Supplementary Note: Sequential mutation of a 79-residue minibinder against propionate kinase

The target was propionate kinase from Salmonella enterica, in a sequence that may cover only one domain of the protein.

Target sequence: MTHNIMAINAGSSSLKFQLLAMPQGDMRCQGLIERIGMADAQVTIKTLSQKWQETVPVADHRDAVTLLLEKLLGYQIINSLRDIDGVGHRVAHGGEFFKRLDAGH

Starting binder sequence: MNLEKIILLYLKLSEEVPDYDILVVPTDEGVIHILFTNDKEIVEVPLDAEVDSDESVRKVAKQAVKEFKKKLKEARARQ

Predicted structure:
């Protein structure tokens, strides 16, 4: 069973993310929001087949998270927020955890 | 489930517990599973909580860290 995990890393003025299909670890999407706090923040989102890039004001990391989710839905990278099963760092044990959750609940 | 708030919860936990990899897994039954891992340890913290506001993000993060530390201490004591 495949689980979509959003891996997120925040810097002082940036937010980097990947959408991973676990347990294989295949990267479905990656993105970067830079210059958070500025009127000219830059958003870059890539899949295997497409790339989107735009300049847009992003006031803080909260706004960056909101923008990230809006873009994933708007570009149809995900069909629903429920398509994302978990949020975290790229976790080697995530696949085993999801196996236990699926099997033994 | 409010995915925006779950992401904010993760970011807060990663600041407060920087030595562990963290995975936050919300479920439909109102239980949030938080997995803390490093090279040697796996600590799972299930919390029965709603994360739907900035206030709840702060409260749940505090609760999660408290439970993590408790479970970690208990696991190390059994060695």
């Amino acid at each position: 069973m495949t689980h979509n995990i959003m891996a997120i890393n925040a810097g002082s003025s940036s937010l980097k993310f990947q959408l991973l299909a676990m347990p294989q670890g295949d990267m479905r999407c990656q993105g970067l929001i830079e210059r958070i706090g500025m009127a000219d923040a830059q958003v870059t989102i890539k899949t295997l087949s497409q790339k989107w890039q735009e300049t847009v004001p992003v006031a803080d990391h909260r706004d960056a998270v909101t923008l990230l989710l809006e873009k994933l839905l708007g570009y149809q990278i995900i069909n629903s927020l429920r398509d994302i099963d978990g949020v975290g760092h790229r976790v080697a044990h995530g696949g085993e955890f999801f196996k236990r959750l699926d099997a033994g609940h | 489930m409010n995915l925006e708030k779950i992401i904010l919860l993760y970011l807060k936990l990663s600041e407060e517990v920087p030595d562990y990899d963290i995975l936050v897994v919300p479920t439909d039954e109102g239980v949030i599973h938080i997995l803390f891992t490093n090279d040697k340890e796996i600590v799972e913290v299930p919390l029965d909580a709603e994360v739907d506001s900035d206030e709840s993000v702060r409260k749940v993060a505090k609760q999660a860290v408290k439970e993590f530390k408790k479970k970690l201490k208990e696991a190390r004591a059994r060695q």

All structures and all effects on binding described here were computed by models; none was measured in the laboratory.

1. The Leu3Ser/Ile7Val variant should bind the target less tightly than the parent sequence, which at this point was the starting design. Both positions lie on the binder's first helix. In the parent sequence, Leu3 packed on target Leu69, Leu81 and Ile84, and Ile7 on target Ile8, Val65, Leu69 and Val87. The variant could not be placed reliably, so its new contacts are unknown. A likely reason is lost greasy surface, since serine is small and polar and valine is shorter than isoleucine. The two mutations were not separated, and the parent sequence was kept.

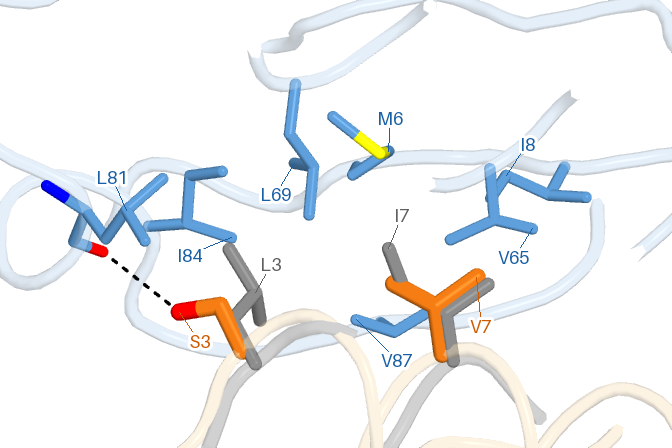
Close-up of Leu3Ser/Ile7Val, with the old side chains in gray, the new ones in orange and target residues, including Val65, Leu69, Leu81, Ile84 and Val87, in blue. Each close-up shows one of several predicted models, with close polar atoms joined by dashes; some don't hold up in repeat predictions, and the text doesn't count them.

2. With Lys5Arg/Ile7Arg, predicted binding weakened sharply. Lys5, on the first helix, already sat near target Arg62, a residue of like charge, and arginine would keep that positive charge. Ile7 was buried against target Ile8, Val65, Leu69 and Val87. No dependable placement was obtained for either new side chain. Putting a long, charged arginine among these hydrophobic residues probably accounts for much of the loss, although the pair was tested only together. The parent sequence did not change.

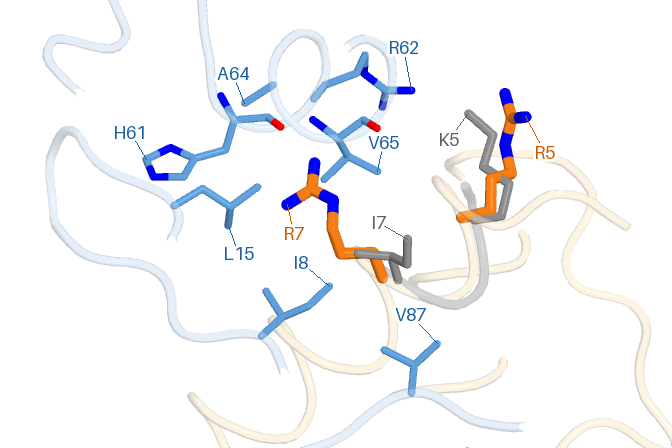
Close-up of Lys5Arg/Ile7Arg, laid onto the pose of the earlier design, with target residues including Ile8, Arg62, Val65 and Val87.

3. For Ile6Met/Leu23Ile, the model expected binding to fall. Ile6, on the first helix, had packed on target Val87, and Leu23, on the first strand, on target Ile5. Both replacements were hydrophobic, so polarity was not the issue. The variant's pose was too uncertain to show what replaced the old contacts, and the cause of the loss stayed open. The parent sequence was again retained.

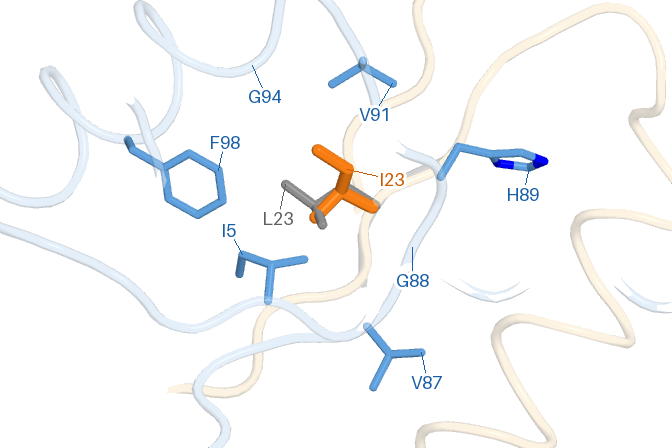
Close-up of Leu23Ile, with target residues including Ile5, Val87, His89, Val91 and Phe98.

4. The Tyr10Arg variant should bind the target about as well as the parent sequence. Tyr10, on the first helix, used its side chain to hydrogen-bond to the backbone of target Ile8 and His89, and it packed on Ile8, Val87, Gly88 and His89. Arg10 hydrogen-bonded to the backbone of Ile8 and Gly88 and still packed on Val87, Gly88 and His89. Elsewhere, binder Asp21 formed a salt bridge with target Arg90. Arginine, also long and able to hydrogen-bond, apparently filled much of the tyrosine's role. The mutation was not carried forward.

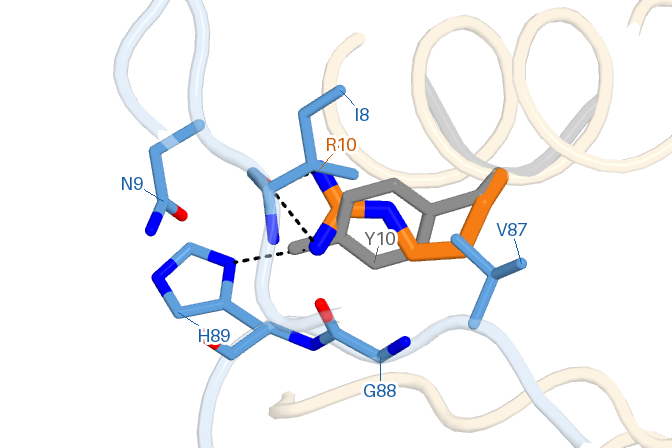
Close-up of Tyr10Arg, with target residues Ile8, Asn9, Val87, Gly88 and His89.

5. With Leu23Ile/Ile42Val, predicted binding held steady. On the first strand, residue 23 exchanged its contact with target Ile5 for packing on Val91 and Phe98. On the third strand, Val42 still packed on target His93, as Ile42 had. Nearby, binder Asp21 now packed on His89 and Val91. Because both replacements stayed hydrophobic, the surface was probably covered about as well as before. Leu23Ile had also been part of design 3, so its neutral showing here points some suspicion at Ile6Met there, without proving it. Neither mutation was adopted.

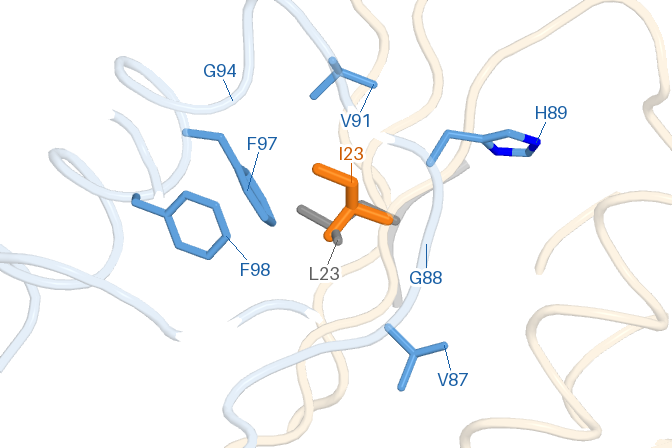
Close-up of Leu23Ile, with target residues including Val87, His89, Val91, Phe97 and Phe98.

6. For Glu4Lys, the model expected binding to rise, and by a large margin. Glu4, on the first helix, had hydrogen-bonded to target Thr66. Lys4 kept a hydrogen bond to Thr66 but came close to Arg62, which carries the same charge. At the other end of the helix, the hydrogen bond from Tyr10 moved from the backbone of target His89 to its side chain, Asp21 packed on His89, and the backbone of Ile22 gained a hydrogen bond to His89. The contacts at position 4 do not explain so large a gain; if anything, the nearby Arg62 argues against it. Glu4Lys became part of the parent sequence.

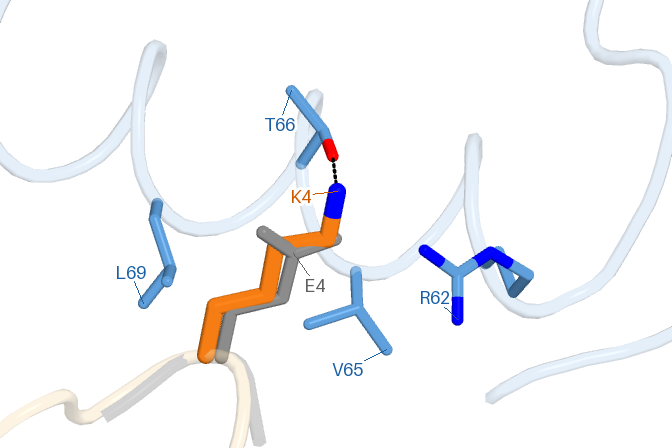
Close-up of Glu4Lys, with target residues Arg62, Val65, Thr66 and Leu69.

7. The Leu3Phe/Asp21Leu variant should bind the target less tightly than the parent sequence. On the first helix, Leu3 had packed on target Leu69, Leu81 and Ile84; Phe3 kept the last two, reached Val87 and gave up Leu69. On the first strand, Leu21 still packed on His89 and Val91, as Asp21 had. Binder Ile6 lost its packing on Val87, while Leu23 gained Phe98. The bulkier ring at position 3 may have displaced its neighbor Ile6, but the part played by Asp21Leu cannot be told apart. Both mutations were dropped.

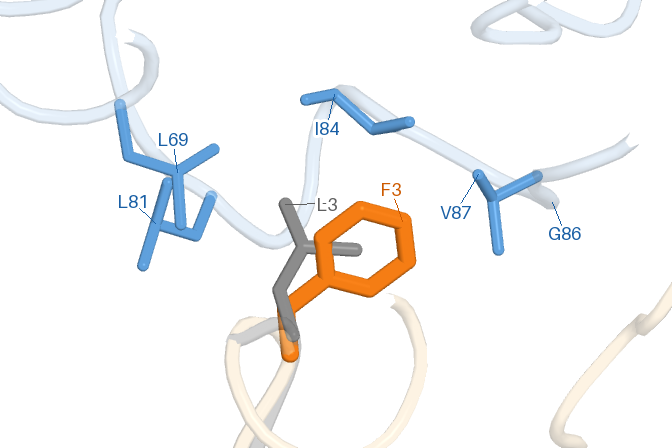
Close-up of Leu3Phe, with target residues Leu69, Leu81, Ile84, Gly86 and Val87.

8. With Val24Ile, predicted binding weakened sharply. Val24 sat on the first strand, where its backbone paired by hydrogen bonding with the backbone of target Val87. Ile24 kept that pairing, and binder Ile7 even gained a contact with target Met6. The listed contacts therefore do not account for the loss. One possibility is that the site has little room for even one extra carbon. Valine stayed in the parent sequence.

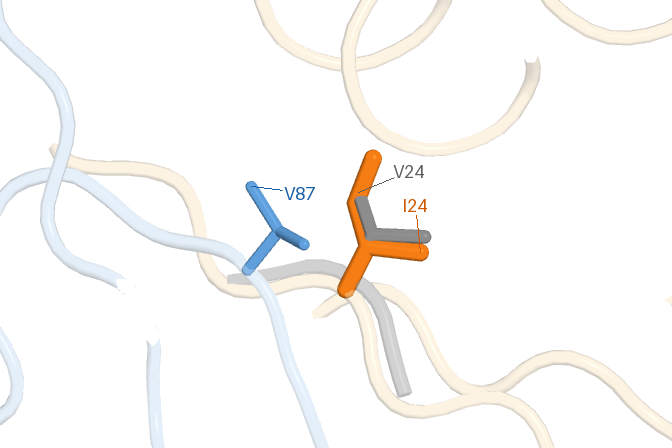
Close-up of Val24Ile, with target residue Val87.

9. For Met1Glu/Ile7Leu, the model expected binding to fall a long way. Met1, in the loop before the first helix, had made only slight contact with target Leu81, Arg82 and Ile84. Ile7 packed on target Ile8, Val65, Leu69 and Val87. The variant had no trustworthy pose, so neither new side chain could be examined. Leucine has the same size and greasiness as isoleucine but a different shape, which may matter in a closely packed spot; the contribution of Glu1 is unknown. The parent sequence stood.

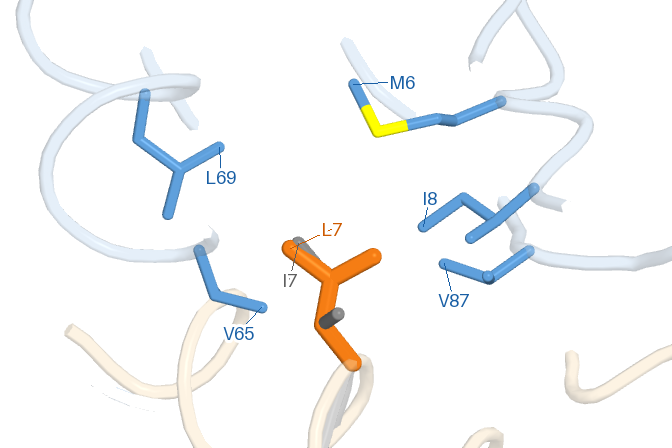
Close-up of Ile7Leu, with target residues Met6, Ile8, Val65, Leu69 and Val87.

10. The Val24Glu variant should bind the target far less tightly than the parent sequence. This was a second test of the first-strand position whose backbone paired with target Val87. With glutamate there, the model gave no placement firm enough to say whether the pairing survived. A longer, negatively charged side chain probably suits this position poorly, in keeping with the loss predicted for the merely larger isoleucine. Val24 was retained.

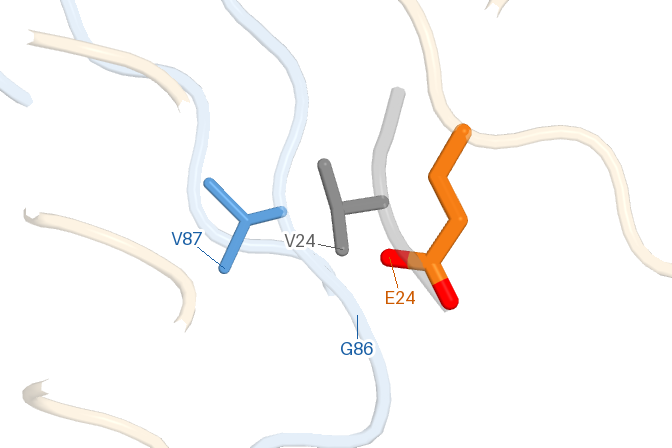
Close-up of Val24Glu, with target residues Gly86 and Val87.

11. With Lys4Gln/Leu11Phe, predicted binding dropped sharply. Both positions are on the first helix. Gln4 kept the hydrogen bond to target Thr66 but no longer carried a positive charge. Leu11 had made light contact with target Ile8, Ala10, Leu15 and Val65; Phe11 packed more fully on the first three. Meanwhile, binder Ile7 lost its packing on Ile8, and the backbone of Ile22 lost its hydrogen bond to His89. The larger ring may have crowded Ile7 away from Ile8, but the two mutations cannot be judged separately. Neither was kept.

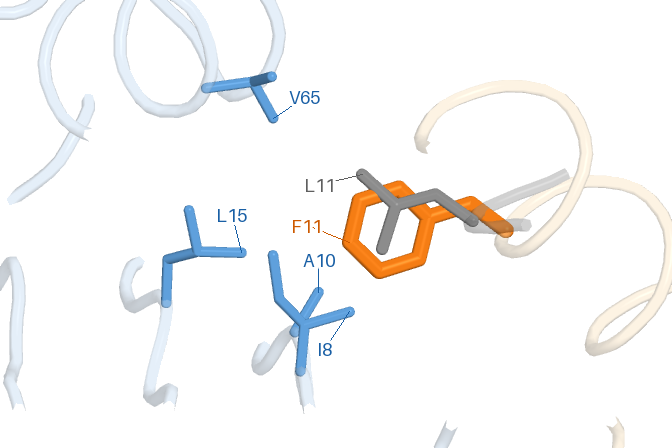
Close-up of Leu11Phe, with target residues Ile8, Ala10, Leu15 and Val65.

12. For Leu23Ile/Leu35Lys, the model expected binding to fall steeply. On the first strand, Leu23 had touched several target residues lightly, and Ile23 packed on Gly88, Phe97 and Phe98. On the second strand, Lys35 still packed on target Phe97, as Leu35 had, but now lay near Arg100. Contacts from binder Ile6 to Val87, from the Ile22 backbone to His89 and from Ile42 to His93 disappeared. Repulsion between Lys35 and Arg100 is a plausible cause, particularly as Leu23Ile had been neutral in design 5, although in an earlier parent sequence. Both mutations were set aside.

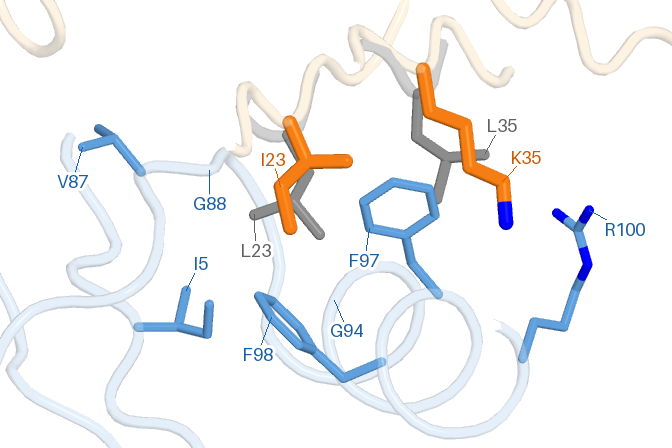
Close-up of Leu23Ile/Leu35Lys, with target residues including Val87, Phe97, Phe98 and Arg100.

13. The Met1Ser/Val25Thr variant should bind the target less tightly than the parent sequence. Ser1, in the leading loop, kept no lasting contact with the target, where Met1 had grazed Leu81, Arg82 and Ile84. On the first strand, Val25 had packed on target Phe97 and Phe98; Thr25 made only light contact with Asp85, Gly86, Phe97 and Leu101. Leu23 gained packing on both phenylalanines, evidently without making up the difference. The more polar threonine is probably a poorer partner for these aromatic rings, though Met1Ser may also have contributed. The parent sequence remained as it was.

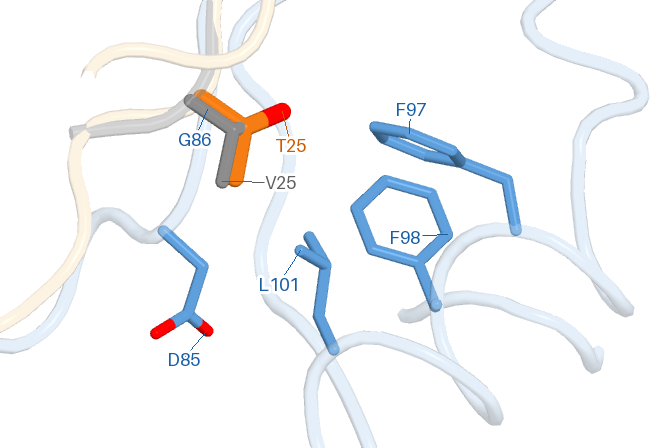
Close-up of Val25Thr, with target residues Asp85, Gly86, Phe97, Phe98 and Leu101.

14. With Met1Arg/Leu8Phe, predicted binding improved. Arg1, in the leading loop, lay near target Arg82, a residue of like charge. On the first helix, Leu8 had packed on target Arg62 alone, whereas Phe8 packed on both Arg62 and Val65. Lys4 was no longer close to Arg62. The broader aromatic side chain at position 8 is the likelier source of the gain, but the two mutations were not tested apart. Both entered the parent sequence.

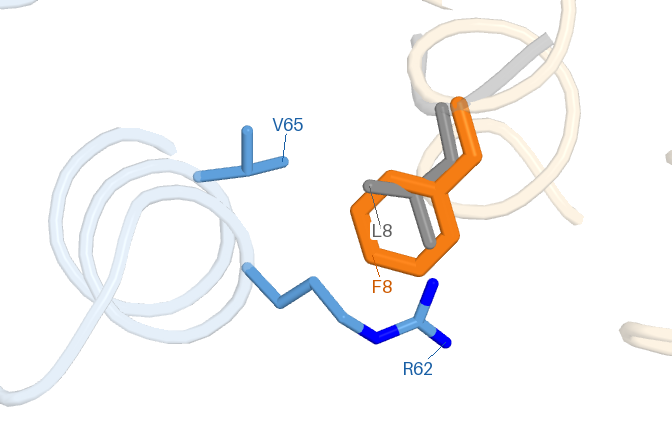
Close-up of Leu8Phe, with target residues Arg62 and Val65.

15. For Phe8Tyr, the model expected binding to hold. Tyr8 packed on target Arg62 and Val65, just as Phe8 had. The added hydroxyl made no new contact, which suggests that the aromatic ring does the work here. Phe8 stayed in the parent sequence.

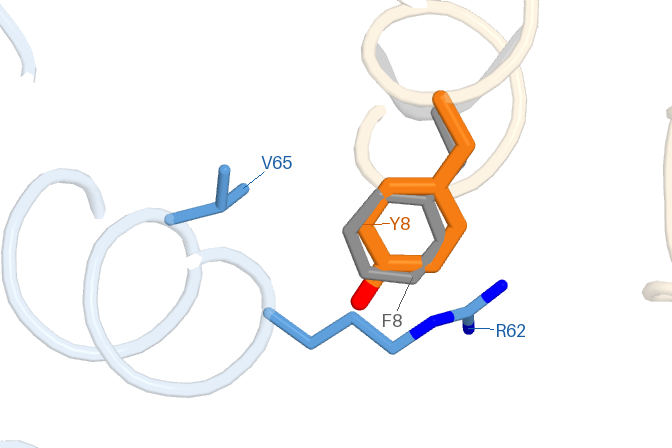
Close-up of Phe8Tyr, with target residues Arg62 and Val65.

16. The Ser14Ala/Ile22Val variant should bind the target more tightly than the parent sequence. Ala14, on the first helix, touched target His89 only lightly, as Ser14 had. On the first strand, Val22 preserved the backbone hydrogen bonds to His89 and also packed on it. Asp21 gained a salt bridge with target Arg90. In exchange, Lys4 lost its hydrogen bond to Thr66, Ile6 its packing on Val87, and Leu23 its packing on Ile5. The new opposite-charge pair may have outweighed these losses, but the share of each mutation is unknown. Both were carried forward.

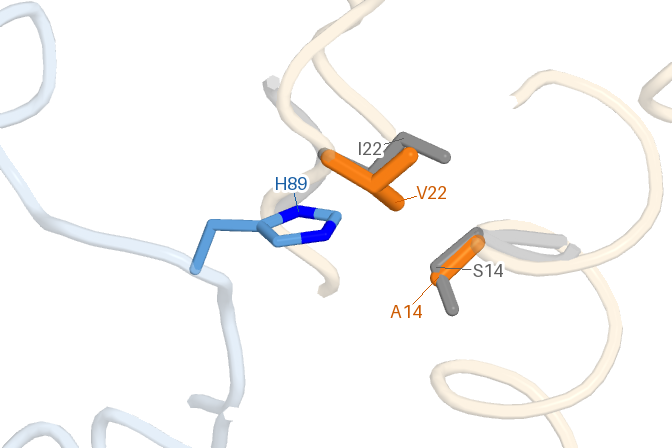
Close-up of Ser14Ala/Ile22Val, with target residue His89.

Design 16 was the overall best and was predicted to bind far more tightly than the starting design. It combined Met1Arg, Glu4Lys, Leu8Phe, Ser14Ala and Ile22Val.

Final binder sequence: RNLKKIIFLYLKLAEEVPDYDVLVVPTDEGVIHILFTNDKEIVEVPLDAEVDSDESVRKVAKQAVKEFKKKLKEARARQ

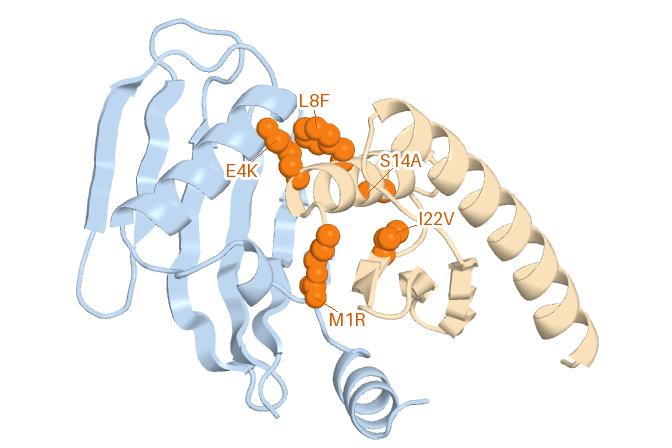
The whole final complex, with the target in pale blue, the binder in pale orange and the side chains that differ from the start as orange spheres.

Taken together, the predictions favored a hydrophobic first helix on this target. Ile7 sat among target Ile8, Val65, Leu69 and Val87, and each design that replaced it with valine, arginine or leucine was predicted to be worse, though always alongside a second mutation. Leucine was the best residue tried at position 3, with the same reservation. Position 8 favored an aromatic ring against Arg62 and Val65, and phenylalanine and tyrosine served equally well. Lysine was strongly preferred to glutamate at position 4, for reasons the contacts do not reveal. Position 10 accepted tyrosine or arginine, both able to hydrogen-bond to the target backbone.

On the first strand, position 24 called for valine, since isoleucine and glutamate, each tested alone, were both predicted to be much worse. Valine was also favored at position 25, facing Phe97 and Phe98, and at position 22, beside His89, though the evidence for both came from paired mutations. Acidic residues suited the target's arginines: in the final model Asp21, Asp28, Glu44 and Asp54 paired with Arg90, Arg82, Arg100 and Arg62, although only Asp21 was ever varied.

The predictions advised against charge at position 24 and, less certainly, at position 7, against added bulk at position 24, and probably against a positive charge at position 35, near Arg100.